Refining a minibinder against the Spo0A C-terminal domain

The target was a Bacillota protein containing the C-terminal domain of sporulation initiation factor Spo0A: MNHIYELPLALGIHATYKGYHFLVMALELTLEDDDRLLYVTKNLYPTVAHHYHTTIECVDRNLRTVVRNCWNSDQRNLLQNIASYPLKSCPTVTEFIDILHWHLRKKGF

The starting design was a 92-residue minibinder: SSHFSLRMLEEDLREALRKYREGRIEYDEDGLEFLVRIIKEALEESPEEAELYVRALRRVIEFARALGAEEVERRARADLAEGLRYAARLAQ

The two are predicted to dock like this:
């Protein structure tokens, strides 16, 4: 369940959401180049938006939606476990991507 | 390659629809329309996997009907018909 495509599904982020596909691409990009984590809005969103022929605003909105859905779901406990630090509130998109990125790195991705 | 498991996609679609019917998630047709485009592109890139895409499209059609998303359903059914033709050629 630690493959780049399966982790968001395990966190309750369904493939029926645009944000699922945006998240998977964001994770792929950060696994190719860690520097993209430093400036998620500036470095990731434009590339994702261009690929899917949409806007940066659409990418941001849909990513925020899936992060909040995960936080409000039964799968919050899984997110807290992989974060390796206490999450006291719903993470930002940047924090969420960072959490998932390093979890995938530990698993050899 | 970056292909995700289509079996996992079908299972995920079943679970998402179940949650939607139970009122556990809110959903609109925009996401399904987007998914139909992605499945169509994947089918065109890898027609040898047509049977898997047909299974995913059947779940999307079911979800579109539950939402009352008639245009998404029509598009998905057209793509399903194309996918079935690819699958028939592979079975020969």
């Amino acid at each position: 369940m630690n493959h780049i495509y399966e982790l968001p599904l395990a966190l309750g982020i369904h493939a029926t959401y645009k944000g699922y596909h945006f998240l998977v691409m964001a994770l792929e990009l950060t696994l190719e180049d860690d520097d993209r984590l430093l400036y998620v809005t500036k470095n990731l969103y434009p590339t994702v938006a261009h690929h899917y022929h949409t806007t940066i605003e659409c990418v941001d909105r849909n990513l925020r939606t899936v992060v909040r859905n995960c936080w409000n779901s039964d799968q919050r406990n899984l997110l807290q476990n992989i974060a390796s630090y206490p999450l006291k509130s719903c993470p930002t998109v940047t924090e969420f991507i960072d959490i998932l990125h390093w979890h995938l790195r530990k698993k050899g991705f | 390659s970056s292909h995700f498991s289509l079996r996992m996609l079908e299972e995920d679609l079943r679970e998402a629809l179940r949650k939607y019917r139970e009122g556990r998630i809110e959903y609109d047709e925009d996401g399904l329309e987007f998914l139909v485009r992605i499945i169509k592109e994947a089918l065109e890139e890898s027609p040898e996997e047509a049977e898997l895409y047909v299974r995913a499209l059947r779940r999307v059609i079911e979800f579109a009907r539950a939402l009352g998303a008639e245009e998404v359903e029509r598009r998905a059914r057209a793509d399903l018909a194309e996918g079935l033709r690819y699958a028939a050629r592979l079975a020969q």

The site combined a target loop, His14 to Tyr17, with neighboring helices. Binder Asp12 and Tyr27 hydrogen-bonded to the loop's backbone, while binder Phe34 lay against target Lys18, His21, Phe22 and Tyr52. Binder Asp30 formed a salt bridge with target Lys18, and binder Phe4 touched target Tyr5. All structures and outcomes were computed rather than measured, with binding effects judged from the predicted complexes.

1. L32E/F34L/R37K ranked far worse than the start. Binder Leu32 had rested on target Thr16 and Arg37 had grazed target Tyr52, but the variant could not be placed reliably. Losing the binder's Phe34 ring or putting a charge beside target Thr16 could each have been responsible.

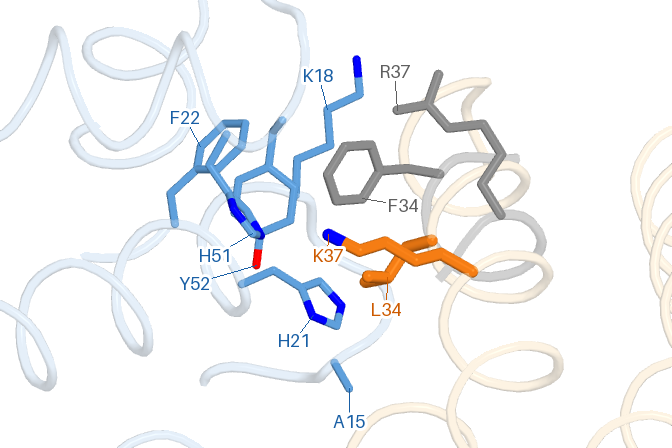
F34L and R37K, laid onto the earlier pose near target Lys18, His21, Phe22 and Tyr52, with old side chains gray, new ones orange and target residues blue. Each close-up shows one of several predicted models, with close polar atoms joined by dashes; the discussion ignores those that don't recur across predictions.

2. S2G/A16P/I25M was predicted to be neutral, and the start remained the current lead. The binder's Gly2 backbone hydrogen-bonded to target His51, Pro16 kept alanine's contact with target His14, and Met25 reached further onto target Tyr17. Binder Phe34 and Ile38 lost touch with target His21, perhaps offsetting the gains.

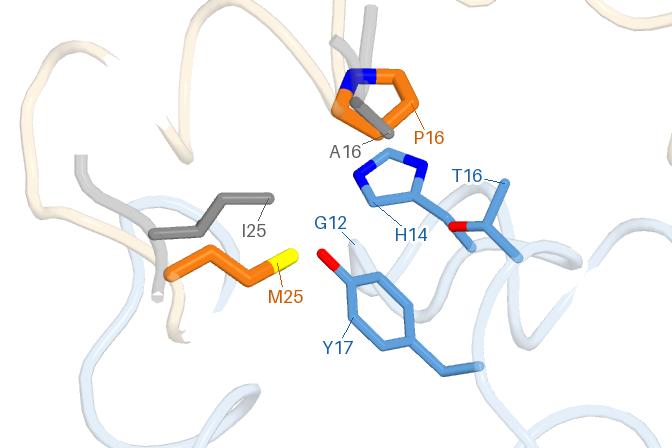
A16P and I25M near target His14, Thr16 and Tyr17.

3. F34Y scored below the current lead. Tyrosine met the same target residues as phenylalanine, although binder Tyr27 slipped off target Tyr17. The added hydroxyl may have been poorly suited to this largely aromatic patch, since burying a polar group is costly without a hydrogen-bond partner.

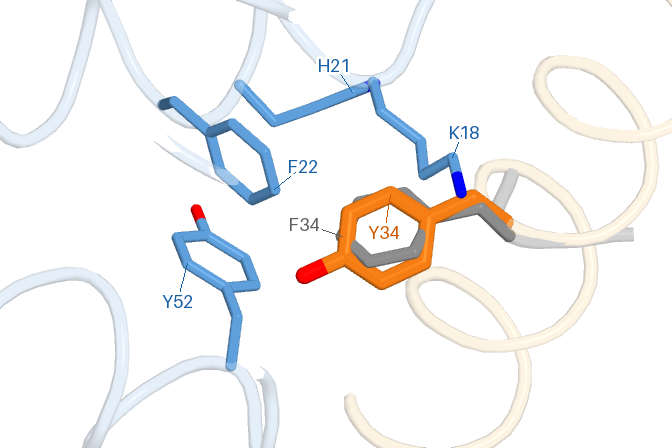
F34Y among target Lys18, His21, Phe22 and Tyr52.

4. E15Q/A16S/K19S ranked level with the current lead and was not kept. Shortening binder Lys19 removed a hydrogen bond to target His14, but the new Ser16 supplied another, possibly an even trade. Binder position 15 only brushed that histidine in either form.

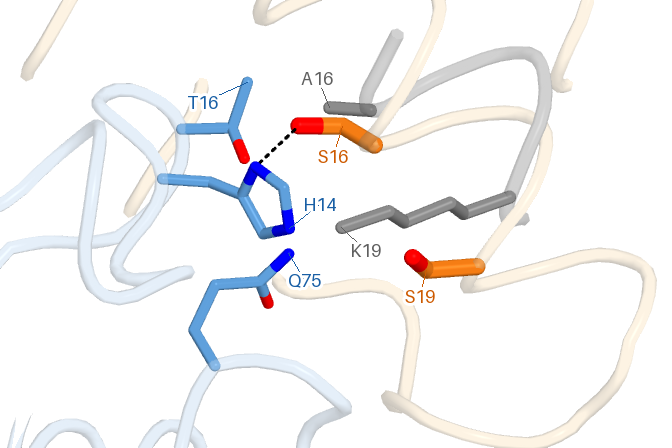
A16S and K19S near target His14 and Thr16.

5. F4M was expected to make little difference and was set aside. Methionine, also hydrophobic, preserved the contact with target Tyr5, which seemed sufficient in this pose. Binder Asp12 and Ala16 shifted their contacts from target His14 toward target Ala15 and Thr16.

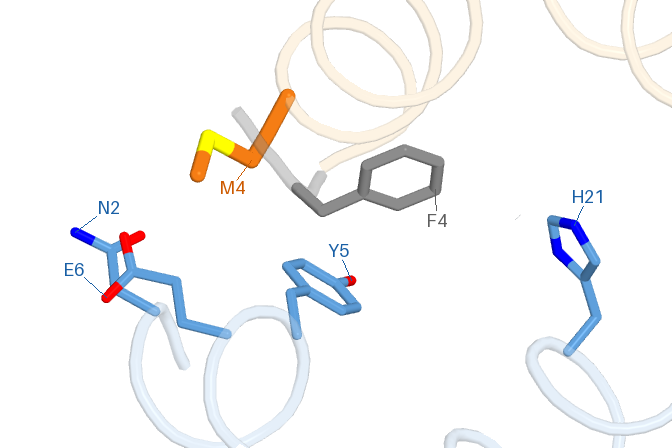
F4M near target Asn2, Tyr5, Glu6 and His21.

6. I38V ranked better and became the current lead. On the binder's second helix, valine leaned against target His21 just as isoleucine had. A side chain one carbon smaller may have fitted more comfortably, though the contacts showed no clear cause.

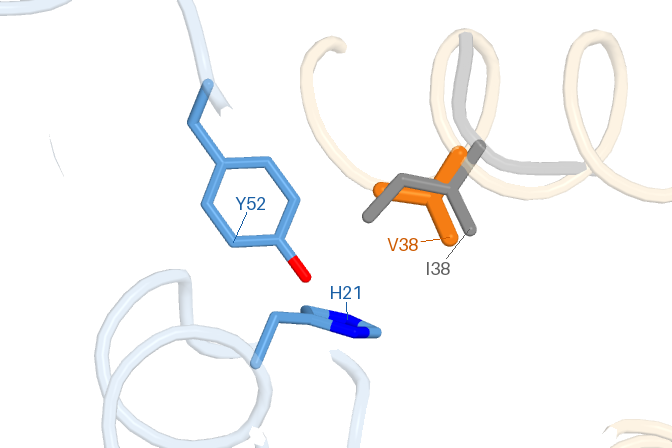
I38V beside target His21 and Tyr52.

7. M8F/A16V/Y27F scored about the same as the new lead and was dropped. Binder Phe8 added target Tyr5 to methionine's contact with target Glu6, and Val16 stayed on target His14. Without its hydroxyl, binder residue 27 still touched target Thr16 but lost the backbone hydrogen bond and its contact with target Tyr17. Gains and losses may have cancelled.

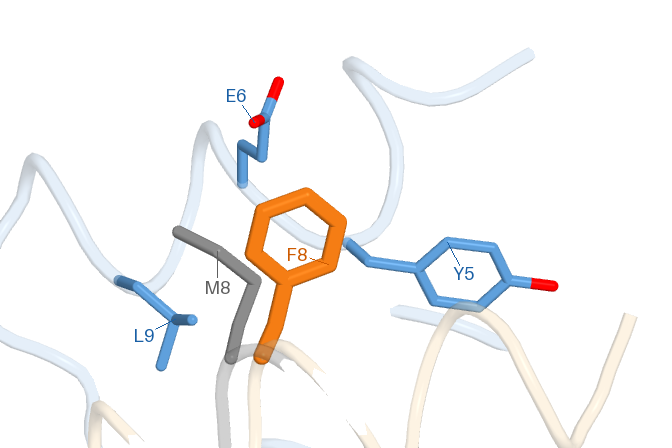
M8F near target Tyr5, Glu6 and Leu9.

8. L13A/R24K/L32V was predicted to be deleterious. Both binder leucines had lightly touched target Thr16, and Arg24 had skimmed target Asp74; of these contacts, only position 13's survived. Such faint contacts explained little, but trimming two leucines might have loosened the binder's own helical packing.

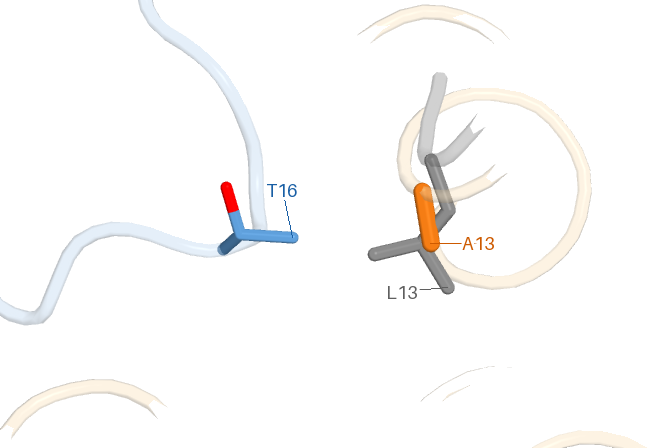
L13A beside target Thr16.

9. M8V/L43V/E49Q ranked higher and joined I38V in the current lead. In the first helix, binder position 8 switched from target Glu6 to target Leu9, a more natural partner for a hydrophobic side chain. Binder Glu41 also gained a hydrogen bond to target His51. Binder positions 43 and 49 had no lasting target contact before or after, but indirect effects were possible, so no single replacement could be credited.

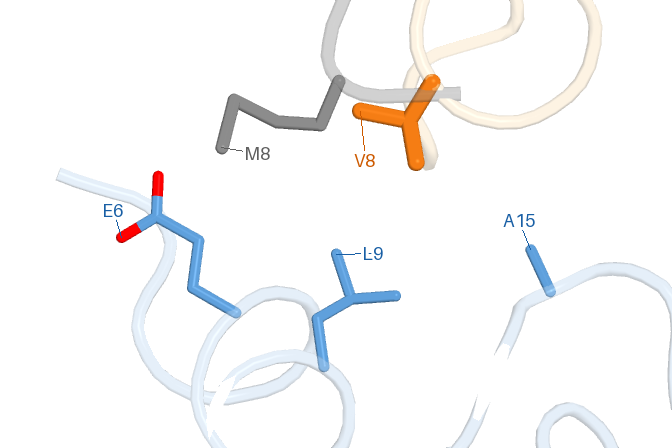
M8V near target Glu6, Leu9 and Ala15.

10. L13I/F34Q/E41D scored far below the current lead and gave no dependable binding pose. Binder Leu13 had contacted target Thr16, Phe34 the aromatic patch, and Glu41 target His51. Polar glutamine at position 34 was a plausible culprit, given step 3, although the shorter aspartate or the beta-branched isoleucine could also have contributed.

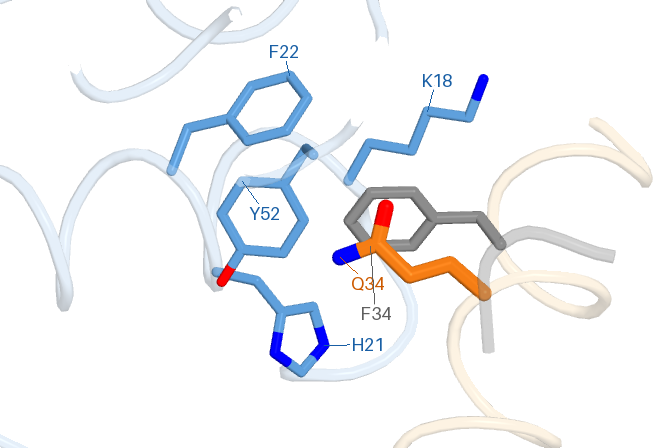
F34Q with target Lys18, His21, Phe22 and Tyr52.

11. F4M, tried again on the current lead, ranked far lower. Binder Phe4 by now nestled among target Tyr5, Ala15, Tyr20 and His21, and methionine kept all but Ala15. A flat, rigid ring probably filled this fuller pocket better than a flexible chain. Comparison with step 5 showed how much a replacement's predicted effect could depend on its background.

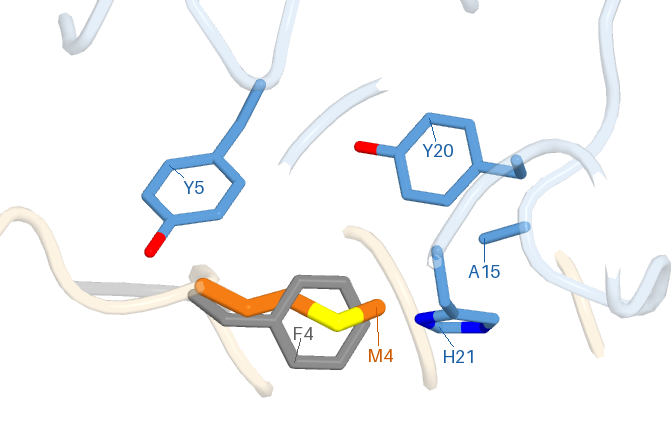
F4M among target Tyr5, Ala15, Tyr20 and His21.

12. E22A was expected to hurt severely. Neither side chain at this first-helix position engaged the target consistently, yet binder Glu41 lost its hydrogen bond to target His51. Local contacts did not explain the result, which may have reflected a shifted pose.

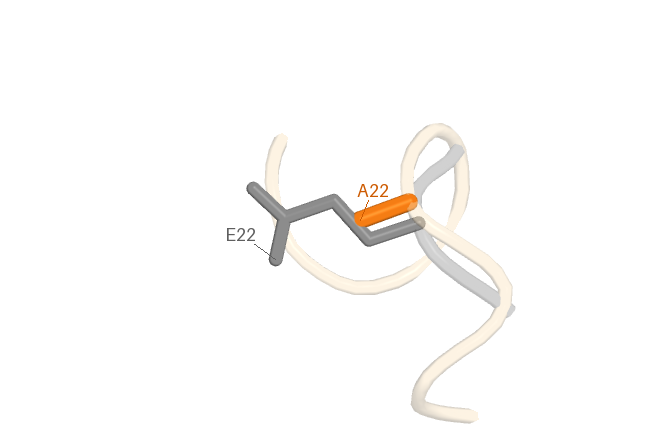
E22A, with the old binder laid onto the new pose and no target residue close enough to draw.

13. A16S/R37F/A78R was predicted to be neutral and was not carried forward. Binder Ser16 turned a glancing contact with target Thr16 into a hydrogen bond, and Phe37 lay against target Tyr52 and His53, where arginine had hardly reached. Binder position 78 stayed out of the interface. Extra contacts thus did not guarantee a better rank.

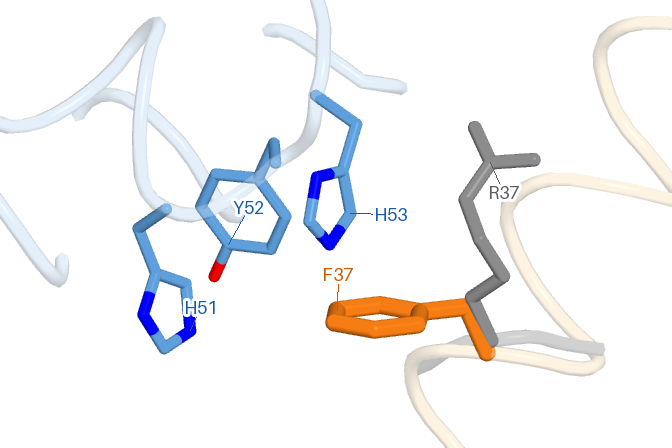
R37F near target His51, Tyr52 and His53.

14. F4K ranked much worse. Lysine held on to target Tyr5 but gave up target Ala15, Tyr20 and His21, and the bond between binder Glu41 and target His51 disappeared. A charged, flexible chain apparently could not stand in for the ring in this aromatic pocket.

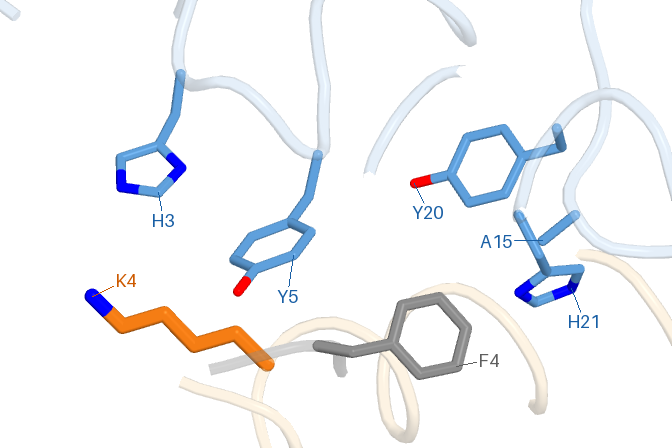
F4K near target Tyr5, Ala15, Tyr20 and His21.

15. D12A/A16V/Y27V was predicted to be strongly deleterious, and no trustworthy pose emerged. It removed the binder side chains that had hydrogen-bonded to the backbone of target Ala15 and Thr16. Step 7 had tolerated binder Val16 and loss of the Tyr27 hydroxyl, so losing Asp12, the ring at position 27, or both seemed the likelier cause.

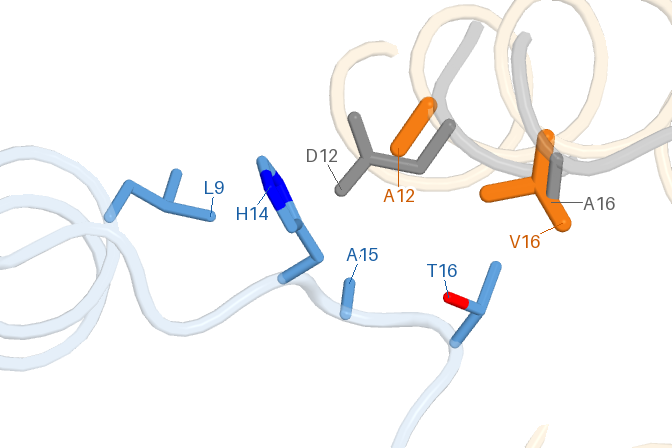
D12A and A16V, laid onto the earlier pose near target Leu9, His14, Ala15 and Thr16.

16. R7E scored far below the current lead. Binder position 7 made no persistent target contact with either charge. However, binder Phe4 left target Ala15, Leu13 left target Thr16, and Tyr27 lost its hydrogen bond, while Asp12 picked up target Leu9 and His14. The charge reversal may have repositioned the first helix indirectly.

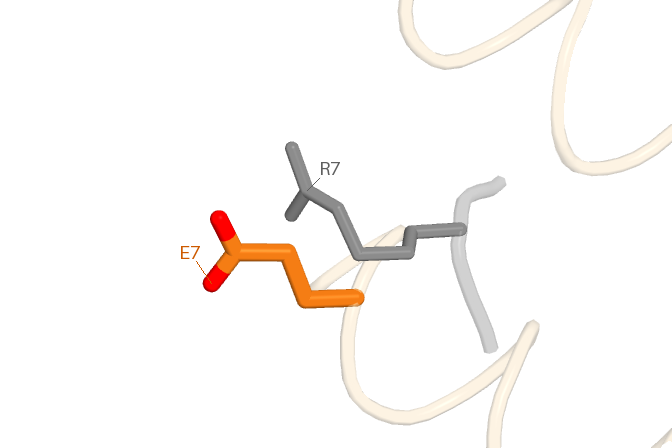
R7E, with no target residue close enough to draw.

The best design was the one from step 9, carrying M8V/I38V/L43V/E49Q. It ranked far better than the start, and its interface was predicted with confidence.

Its sequence was: SSHFSLRVLEEDLREALRKYREGRIEYDEDGLEFLVRVIKEAVEESPEQAELYVRALRRVIEFARALGAEEVERRARADLAEGLRYAARLAQ

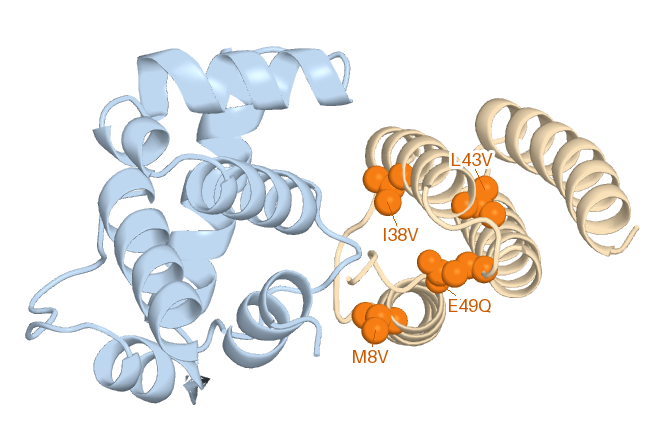
The whole final complex, with the target pale blue, the binder pale orange and side chains that differ from the start as orange spheres.

Overall, the predictions favored two phenylalanine anchors on the binder: Phe4 against target Tyr5, Ala15, Tyr20 and His21, and Phe34 against target Lys18, His21, Phe22 and Tyr52. Beside them they favored compact hydrophobic residues, namely Val38 on target His21 and, less certainly because it arrived with other replacements, Val8 on target Leu9.

The preferred model held the target loop through backbone hydrogen bonds from binder Asp12 and Tyr27, with binder Leu9, Leu13 and Leu35 covering target Ala15 and Thr16. Binder Asp30 and Glu41 supplied acidic partners for target Lys18 and His51, though none of these supporting residues was tested alone. Binder position 16 accepted several side chains without a predicted gain.

The predictions argued against methionine or lysine at binder position 4 once its ring was fully seated, against even tyrosine at position 34, and against stripping Asp12 and Tyr27 together. They also favored keeping binder Arg7 and Glu22, although neither steadily touched the target.